Biochemist: An arginine juts from a helix of our target, a bacterial phage integrase, toward a nanobody binder.

The target sequence is MTPLRQRMLEDMGIRNFAENTQLSYVQQVSAFARYFDRSPEELGPEQVRVYQSHLVQTKKLAPSSVGTATAALRFLYRVTLKRDWR

The starting nanobody is DVQLVESGGGLVQPGGSLRLSCVASGFTLSSRNMGWVRQAPGKGLEWVSEIDGFDLIYYADSVKGRFAISRDNAKNTLYLQMNRLKPEDTAVYYCARGEFRDGGIKYAGQGTQVTVSS

Backbone model:
């Protein structure tokens, strides 16, 4: 299987991401996919904004935790999926 | 008209293997949170395994190393390979979509009985 997850791992590996960072990023993207019950390929900027609001307002996560989730999603969409997403 | 149809259960001796199947209709399972839960006689539902929309796989500690979840997107089918079965694995097994561990199952099938007995 060559799922989106494997593509993301390869992109992080080429860029010499630490293994803990790669695991953390994969886990953050999985949490996003579980929240919407959909593959990240079917989701976009609006869903990311909703998810970020959920992390801050509902789960009340610290800024560093929200920042990690944001960084993982930004990497997925910009680097792996090659989308023009701000 | 979302349906999940489980099959592959049966009677097996301890140490044996079974492969459960779950055919989905009315939705594409490859993009969804899918999993297996089970209910032993006289017990509540127990979460067994899950695969999410990013294809990360999770197992309950009680089955880790013995069970393997997978899916065939072309057949819209979820599988559970169960190896080294124990009497404690005896249960009705349900294929499910949604949040399984928090009691938020959105859809489940009718179940398939697995009996592990000598």
């Amino acid at each position: 299987m060559t799922p989106l997850r494997q593509r993301m791992l390869e992109d992080m590996g080429i860029r010499n991401f630490a293994e803990n960072t790669q695991l953390s990023y994969v886990q953050q993207v999985s949490a996003f996919a579980r929240y919407f019950d959909r593959s990240p390929e079917e989701l976009g900027p609006e869903q990311v904004r909703v998810y970020q609001s959920h992390l801050v307002q509902t789960k009340k996560l610290a800024p560093s935790s929200v920042g990690t989730a944001t960084a993982a999603l930004r990497f997925l969409y910009r680097v792996t999926l090659k989308r023009d997403w701000r | 008209d979302v349906q999940l149809v489980e099959s592959g259960g049966g009677l097996v001796q301890p140490g044996g293997s079974l492969r459960l199947s779950c055919v989905a209709s009315g939705f594409t399972l490859s993009s969804r949170n899918m999993g297996w839960v089970r209910q032993a006689p006289g017990k509540g539902l127990e979460w067994v395994s899950e695969i999410d929309g990013f294809d990360l796989i999770y197992y309950a500690d009680s089955v880790k190393g013995r069970f393997a979840i997978s899916r065939d997107n072309a057949k819209n089918t979820l599988y559970l390979q169960m190896n080294r079965l124990k009497p404690e694995d005896t249960a009705v097994y349900y294929c499910a979509r949604g949040e399984f561990r928090d009691g938020g199952i959105k859809y489940a099938g009718q179940g398939t009985q697995v009996t592990v007995s000598s």

How do they meet?

Structural biologist: That arginine, target R34, forms a salt bridge with binder E50, while binder F54 nestles among target L4, M8, V26, V29 and P40. Numbering is sequential along each chain, not by antibody convention. Both the structures and each edit's effects are computed, not measured.

Biochemist: What does R32Y+Y58T do to the binder?

Structural biologist: Predicted binding is essentially unchanged, so the starting design remains the incumbent. Y32 gives up a salt bridge with target D37 but replaces likely repulsion from R38 with packing. T58 hydrogen-bonds to target R34. Gains and losses may cancel.

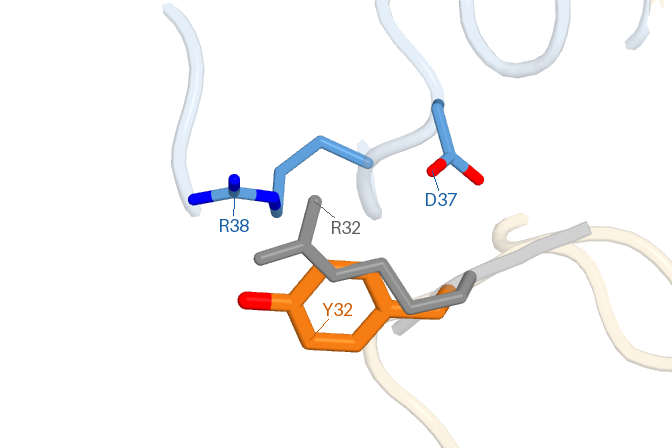
R32Y beside target D37 and R38, with the old side chain gray, the new orange and target residues blue. Here and below, any dashes link polar atoms that lie close in one sampled model; the text counts only contacts that most of the models share.

Biochemist: And D52W+D55F?

Structural biologist: Predicted affinity decreases sharply, and the binder has no reliable placement. The variant removes D52, which hydrogen-bonds to target S30 and lies against R34; bulky rings may not fit here.

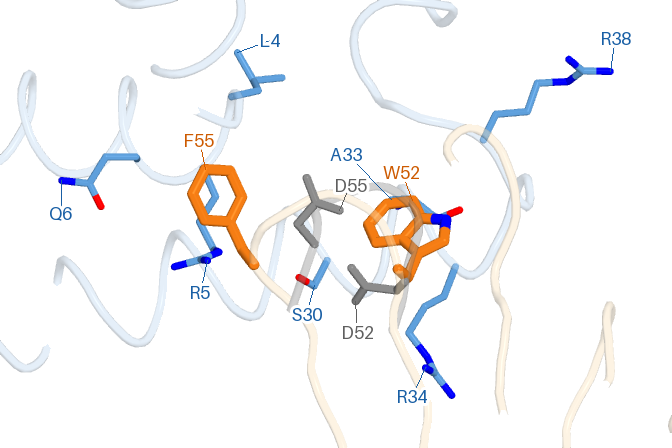
D52W+D55F overlaid on the incumbent's pose, near target R5, S30 and R34.

Biochemist: What about S31D+G53S?

Structural biologist: It comes out behind in the prediction, with its position uncertain. Binder S31 hydrogen-bonds to target E42, which an aspartate would probably repel.

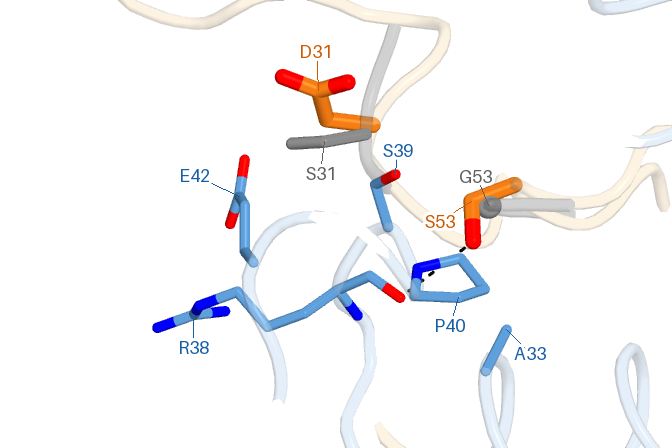
S31D+G53S near target R38, S39 and E42.

Biochemist: How does R32H+L56G fare?

Structural biologist: Predicted binding is greatly improved, making this the incumbent. H32 trades the salt bridge for a hydrogen bond to target D37's backbone and rests against R38, plausibly relieving repulsion between arginines. G56 loses leucine's packing against target S30. Neither edit can be credited alone.

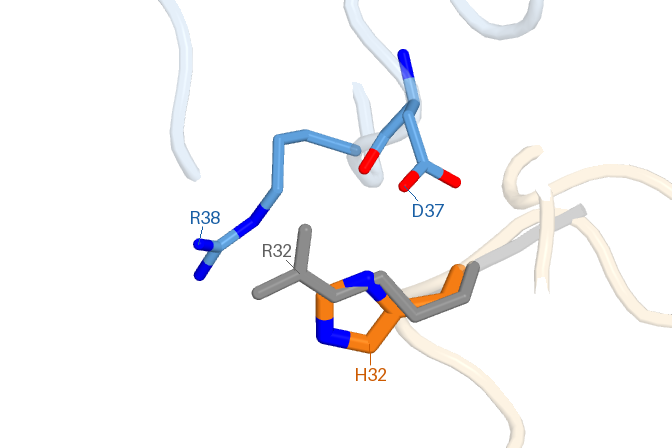
R32H beside target D37 and R38.

Biochemist: What happens with H32W+N33D+E50D?

Structural biologist: It is predicted to bind far worse, with no dependable arrangement. Binder N33 hydrogen-bonds to target D37 and R34's backbone. An aspartate there may repel D37, while the shorter binder D50 may not reach R34.

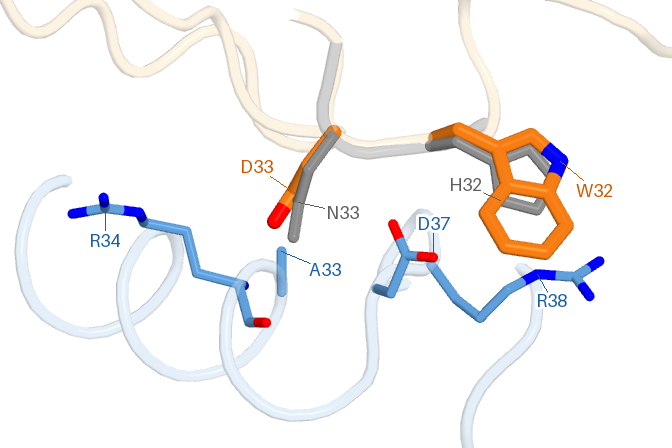
H32W+N33D overlaid on the incumbent's pose, near target R34, D37 and R38.

Biochemist: And N33T+G53A+R101S?

Structural biologist: This variant falls far behind in the prediction. T33 bonds to target D37 but loses the hydrogen bond to R34's backbone, and S101 gives up contact with R34. A53 presses against target R38 and S39, where glycine may simply fit better.

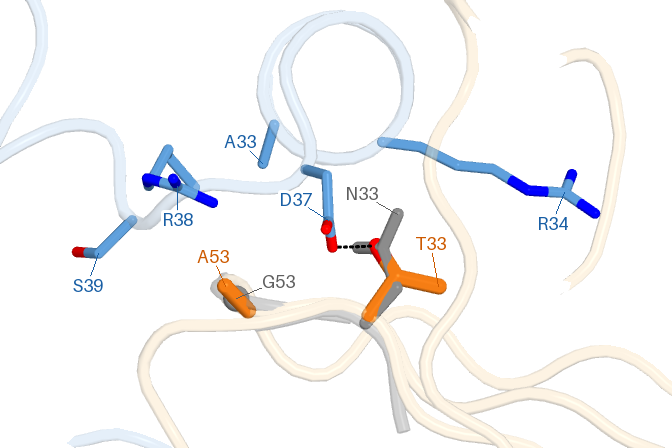
N33T+G53A near target R34, D37, R38 and S39.

Biochemist: What does S31L+D52Y give?

Structural biologist: Predicted binding is greatly reduced, and the docking is unresolved. Two small side chains that hydrogen-bond to target E42 and S30 become bulky, perhaps crowding this polar surface.

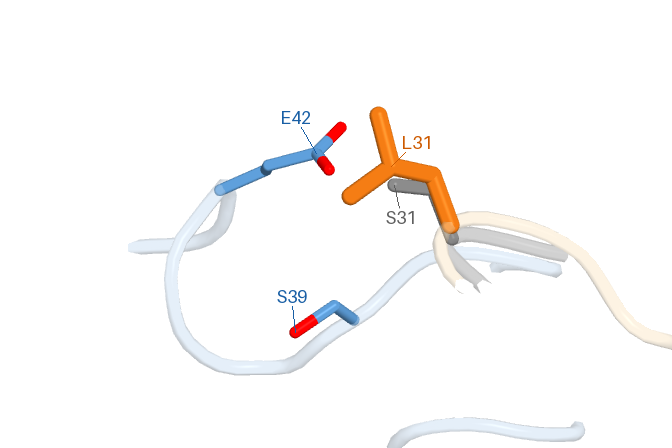
S31L overlaid on the incumbent's pose, beside target S39 and E42.

Biochemist: How about S31N+H32Y+I57T?

Structural biologist: It comes out ahead in the prediction and becomes the incumbent. N31 keeps the backbone pairing with target S39, Y32 lies against R38, and binder N33 regains packing with R34. Yet hydrogen bonds to target E42 and D37's backbone disappear, and T57 makes no lasting contact, so the contacts don't readily explain the gain.

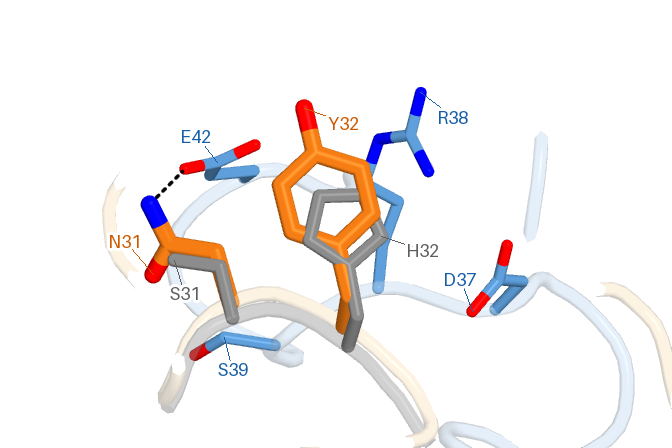
S31N+H32Y near target D37, R38, S39 and E42.

Biochemist: What comes of F54W+D55W+R101I?

Structural biologist: It is computed to be strongly unfavorable, leaving no trustworthy pose. Binder F54 occupies a largely nonpolar pocket, which includes target L76, and D55 leans on target R5. Adjacent tryptophans may be too large.

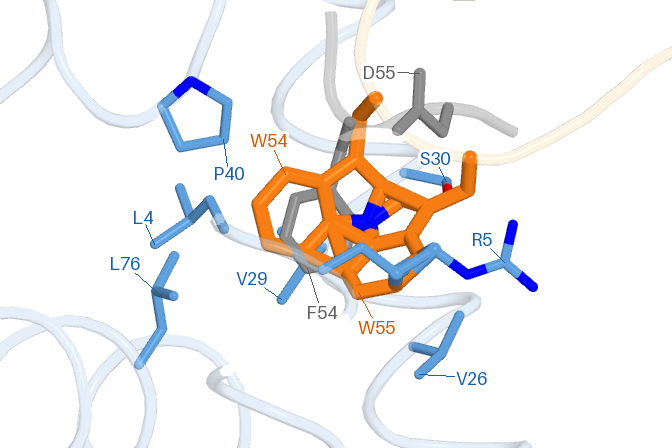
F54W+D55W near target L4, R5, V29 and L76.

Biochemist: And D52S+G53A?

Structural biologist: Predicted affinity decreases steeply. S52 keeps the hydrogen bond to target S30 but stops packing against S30 and R34, while A53 again meets R38. New contacts between binder D55 and target M1 apparently cannot compensate.

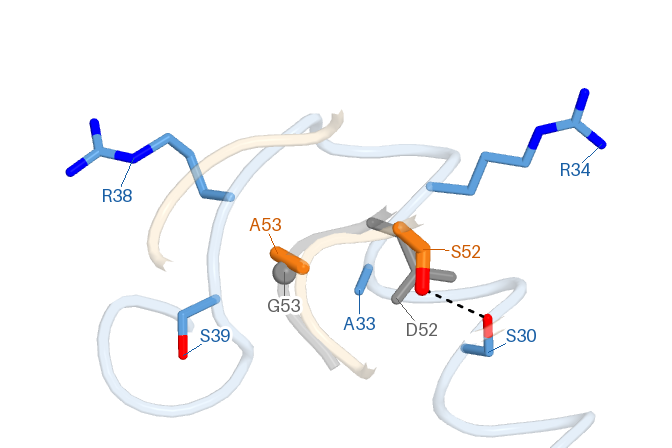
D52S+G53A near target S30, R34 and R38.

Biochemist: Where does Y32W+D52G+E99L land?

Structural biologist: Far behind in the prediction. W32 spreads over target D37 and R38, and L99 removes a negative charge beside D37, both plausible benefits. But G52 abandons target S30 and R34, which may cost more.

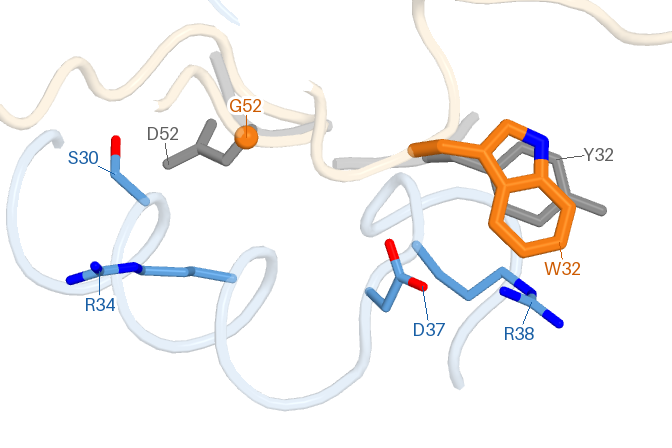
Y32W+D52G near target S30, R34, D37 and R38.

Biochemist: What about N33K+F54Y+Y58Q?

Structural biologist: It is predicted to bind much worse. K33 gains a salt bridge with target D37, but target R34 loses its bonds to binder positions 33 and 50 and most contact with 58. Y54 no longer packs against target M8 or L76, suggesting that a hydroxyl suits this greasy pocket poorly.

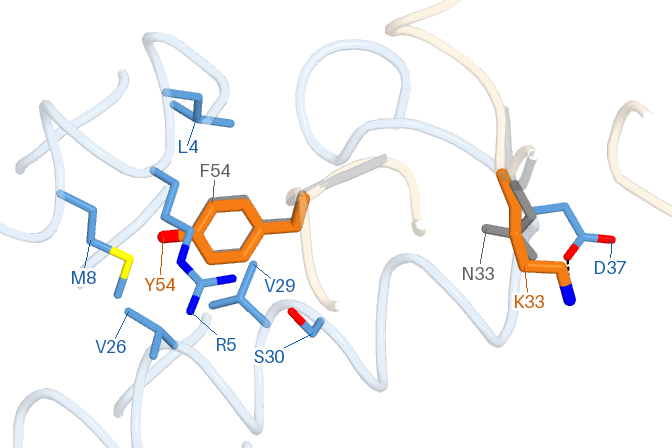
N33K+F54Y near target L4, M8, V29 and D37.

Biochemist: And N33Y+F54I+E99K?

Structural biologist: Predicted binding is severely reduced, with no clear placement. K99 could attract target D37, but Y33 may disrupt asparagine's hydrogen bonding, and I54 probably underfills the pocket.

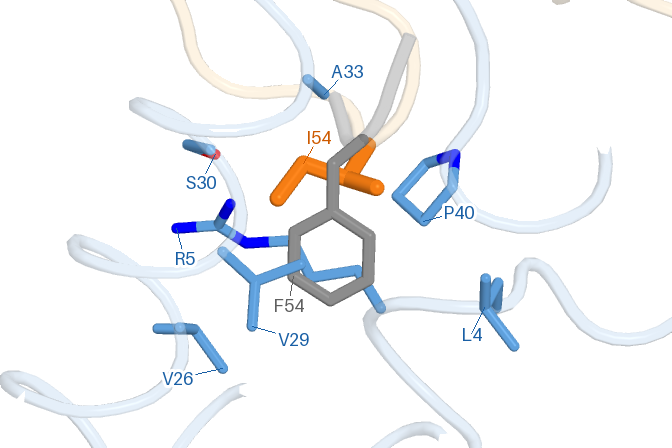
F54I overlaid on the incumbent's pose, among target L4, V26, V29 and P40.

Biochemist: How does S30Y+E99R compare?

Structural biologist: It is computed to be unfavorable. Binder Y30 reaches target T2 and P3, while R99 removes a like charge near target D37 and hydrogen-bonds to Y35's backbone. These apparent gains leave the result unexplained.

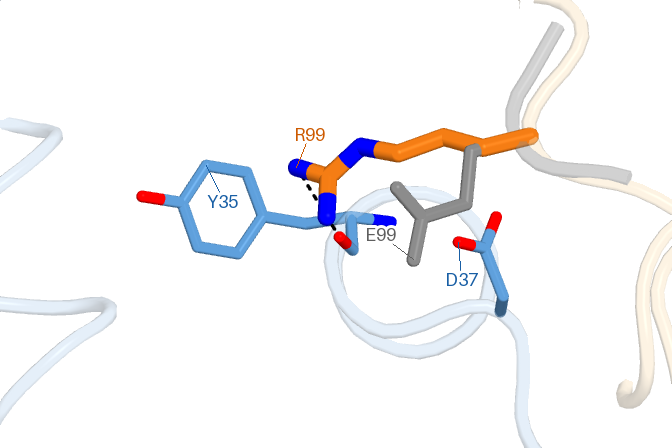
E99R beside target Y35 and D37.

Biochemist: What of S30Y+F54V+G98L?

Structural biologist: Predicted affinity decreases greatly, and the new contacts are uncertain. Valine probably leaves much of F54's pocket empty, and L98 adds bulk where glycine only grazes target D37.

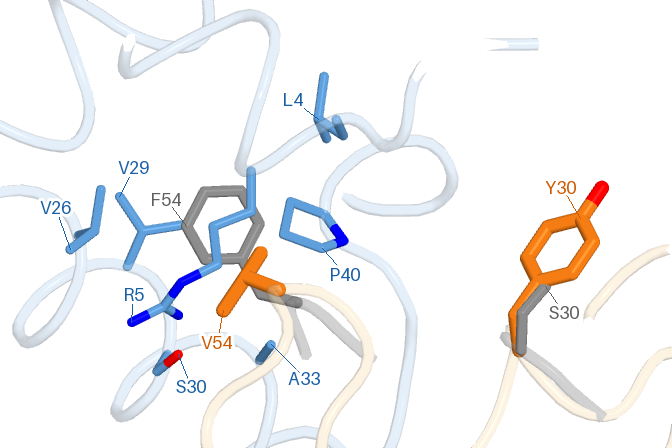
S30Y+F54V overlaid on the incumbent's pose, near target L4, V26, V29 and P40.

Biochemist: And N31M+G53T+G56R?

Structural biologist: It comes out far behind in the prediction, without a settled pose. Binder N31 bonds through its backbone, which methionine could preserve. However, T53 may crowd the target loop around S39, and R56 may repel target R5.

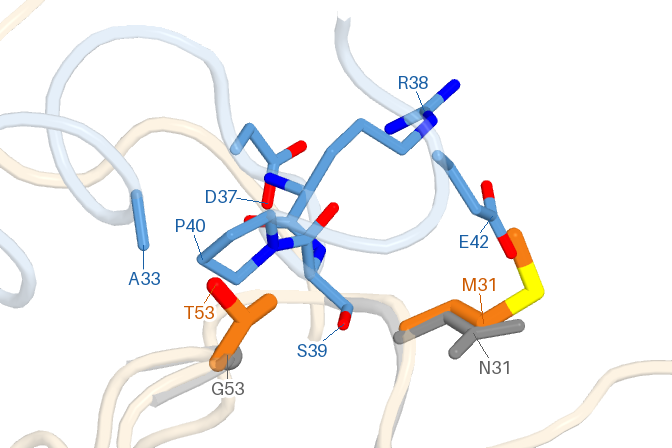
N31M+G53T overlaid on the incumbent's pose, near target R38, S39 and P40.

Biochemist: Which design is best overall?

Structural biologist: The one carrying S31N+R32Y+L56G+I57T, which has a confidently modelled interface and is predicted to bind far better than the start.

Its sequence is DVQLVESGGGLVQPGGSLRLSCVASGFTLSNYNMGWVRQAPGKGLEWVSEIDGFDGTYYADSVKGRFAISRDNAKNTLYLQMNRLKPEDTAVYYCARGEFRDGGIKYAGQGTQVTVSS

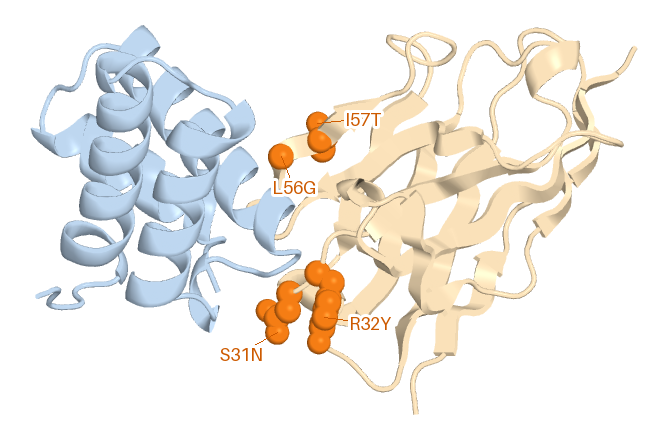
The whole final complex, with the target pale blue, the binder pale orange and side chains that differ from the start as orange spheres.

Biochemist: So what does this target want from a binder?

Structural biologist: The predictions favor phenylalanine at binder position 54, filling the pocket lined by target L4, M8, V26, V29, P40 and L76. They also favor surrounding target R34 with binder E50 for the salt bridge, N33 for hydrogen bonding to its backbone, and D52 and Y58 for packing. Along the target loop, they favor backbone pairing from binder position 31 to S39, and histidine or tyrosine at 32 against R38, although tyrosine brings no gain alongside Y58T.

Because the edits come in groups, individual preferences remain inferences. Still, the predictions favor keeping binder G53 small, and avoiding replacements for N33, D52 or F54, an acid facing target E42, and new peripheral contacts bought at the expense of those with target R34.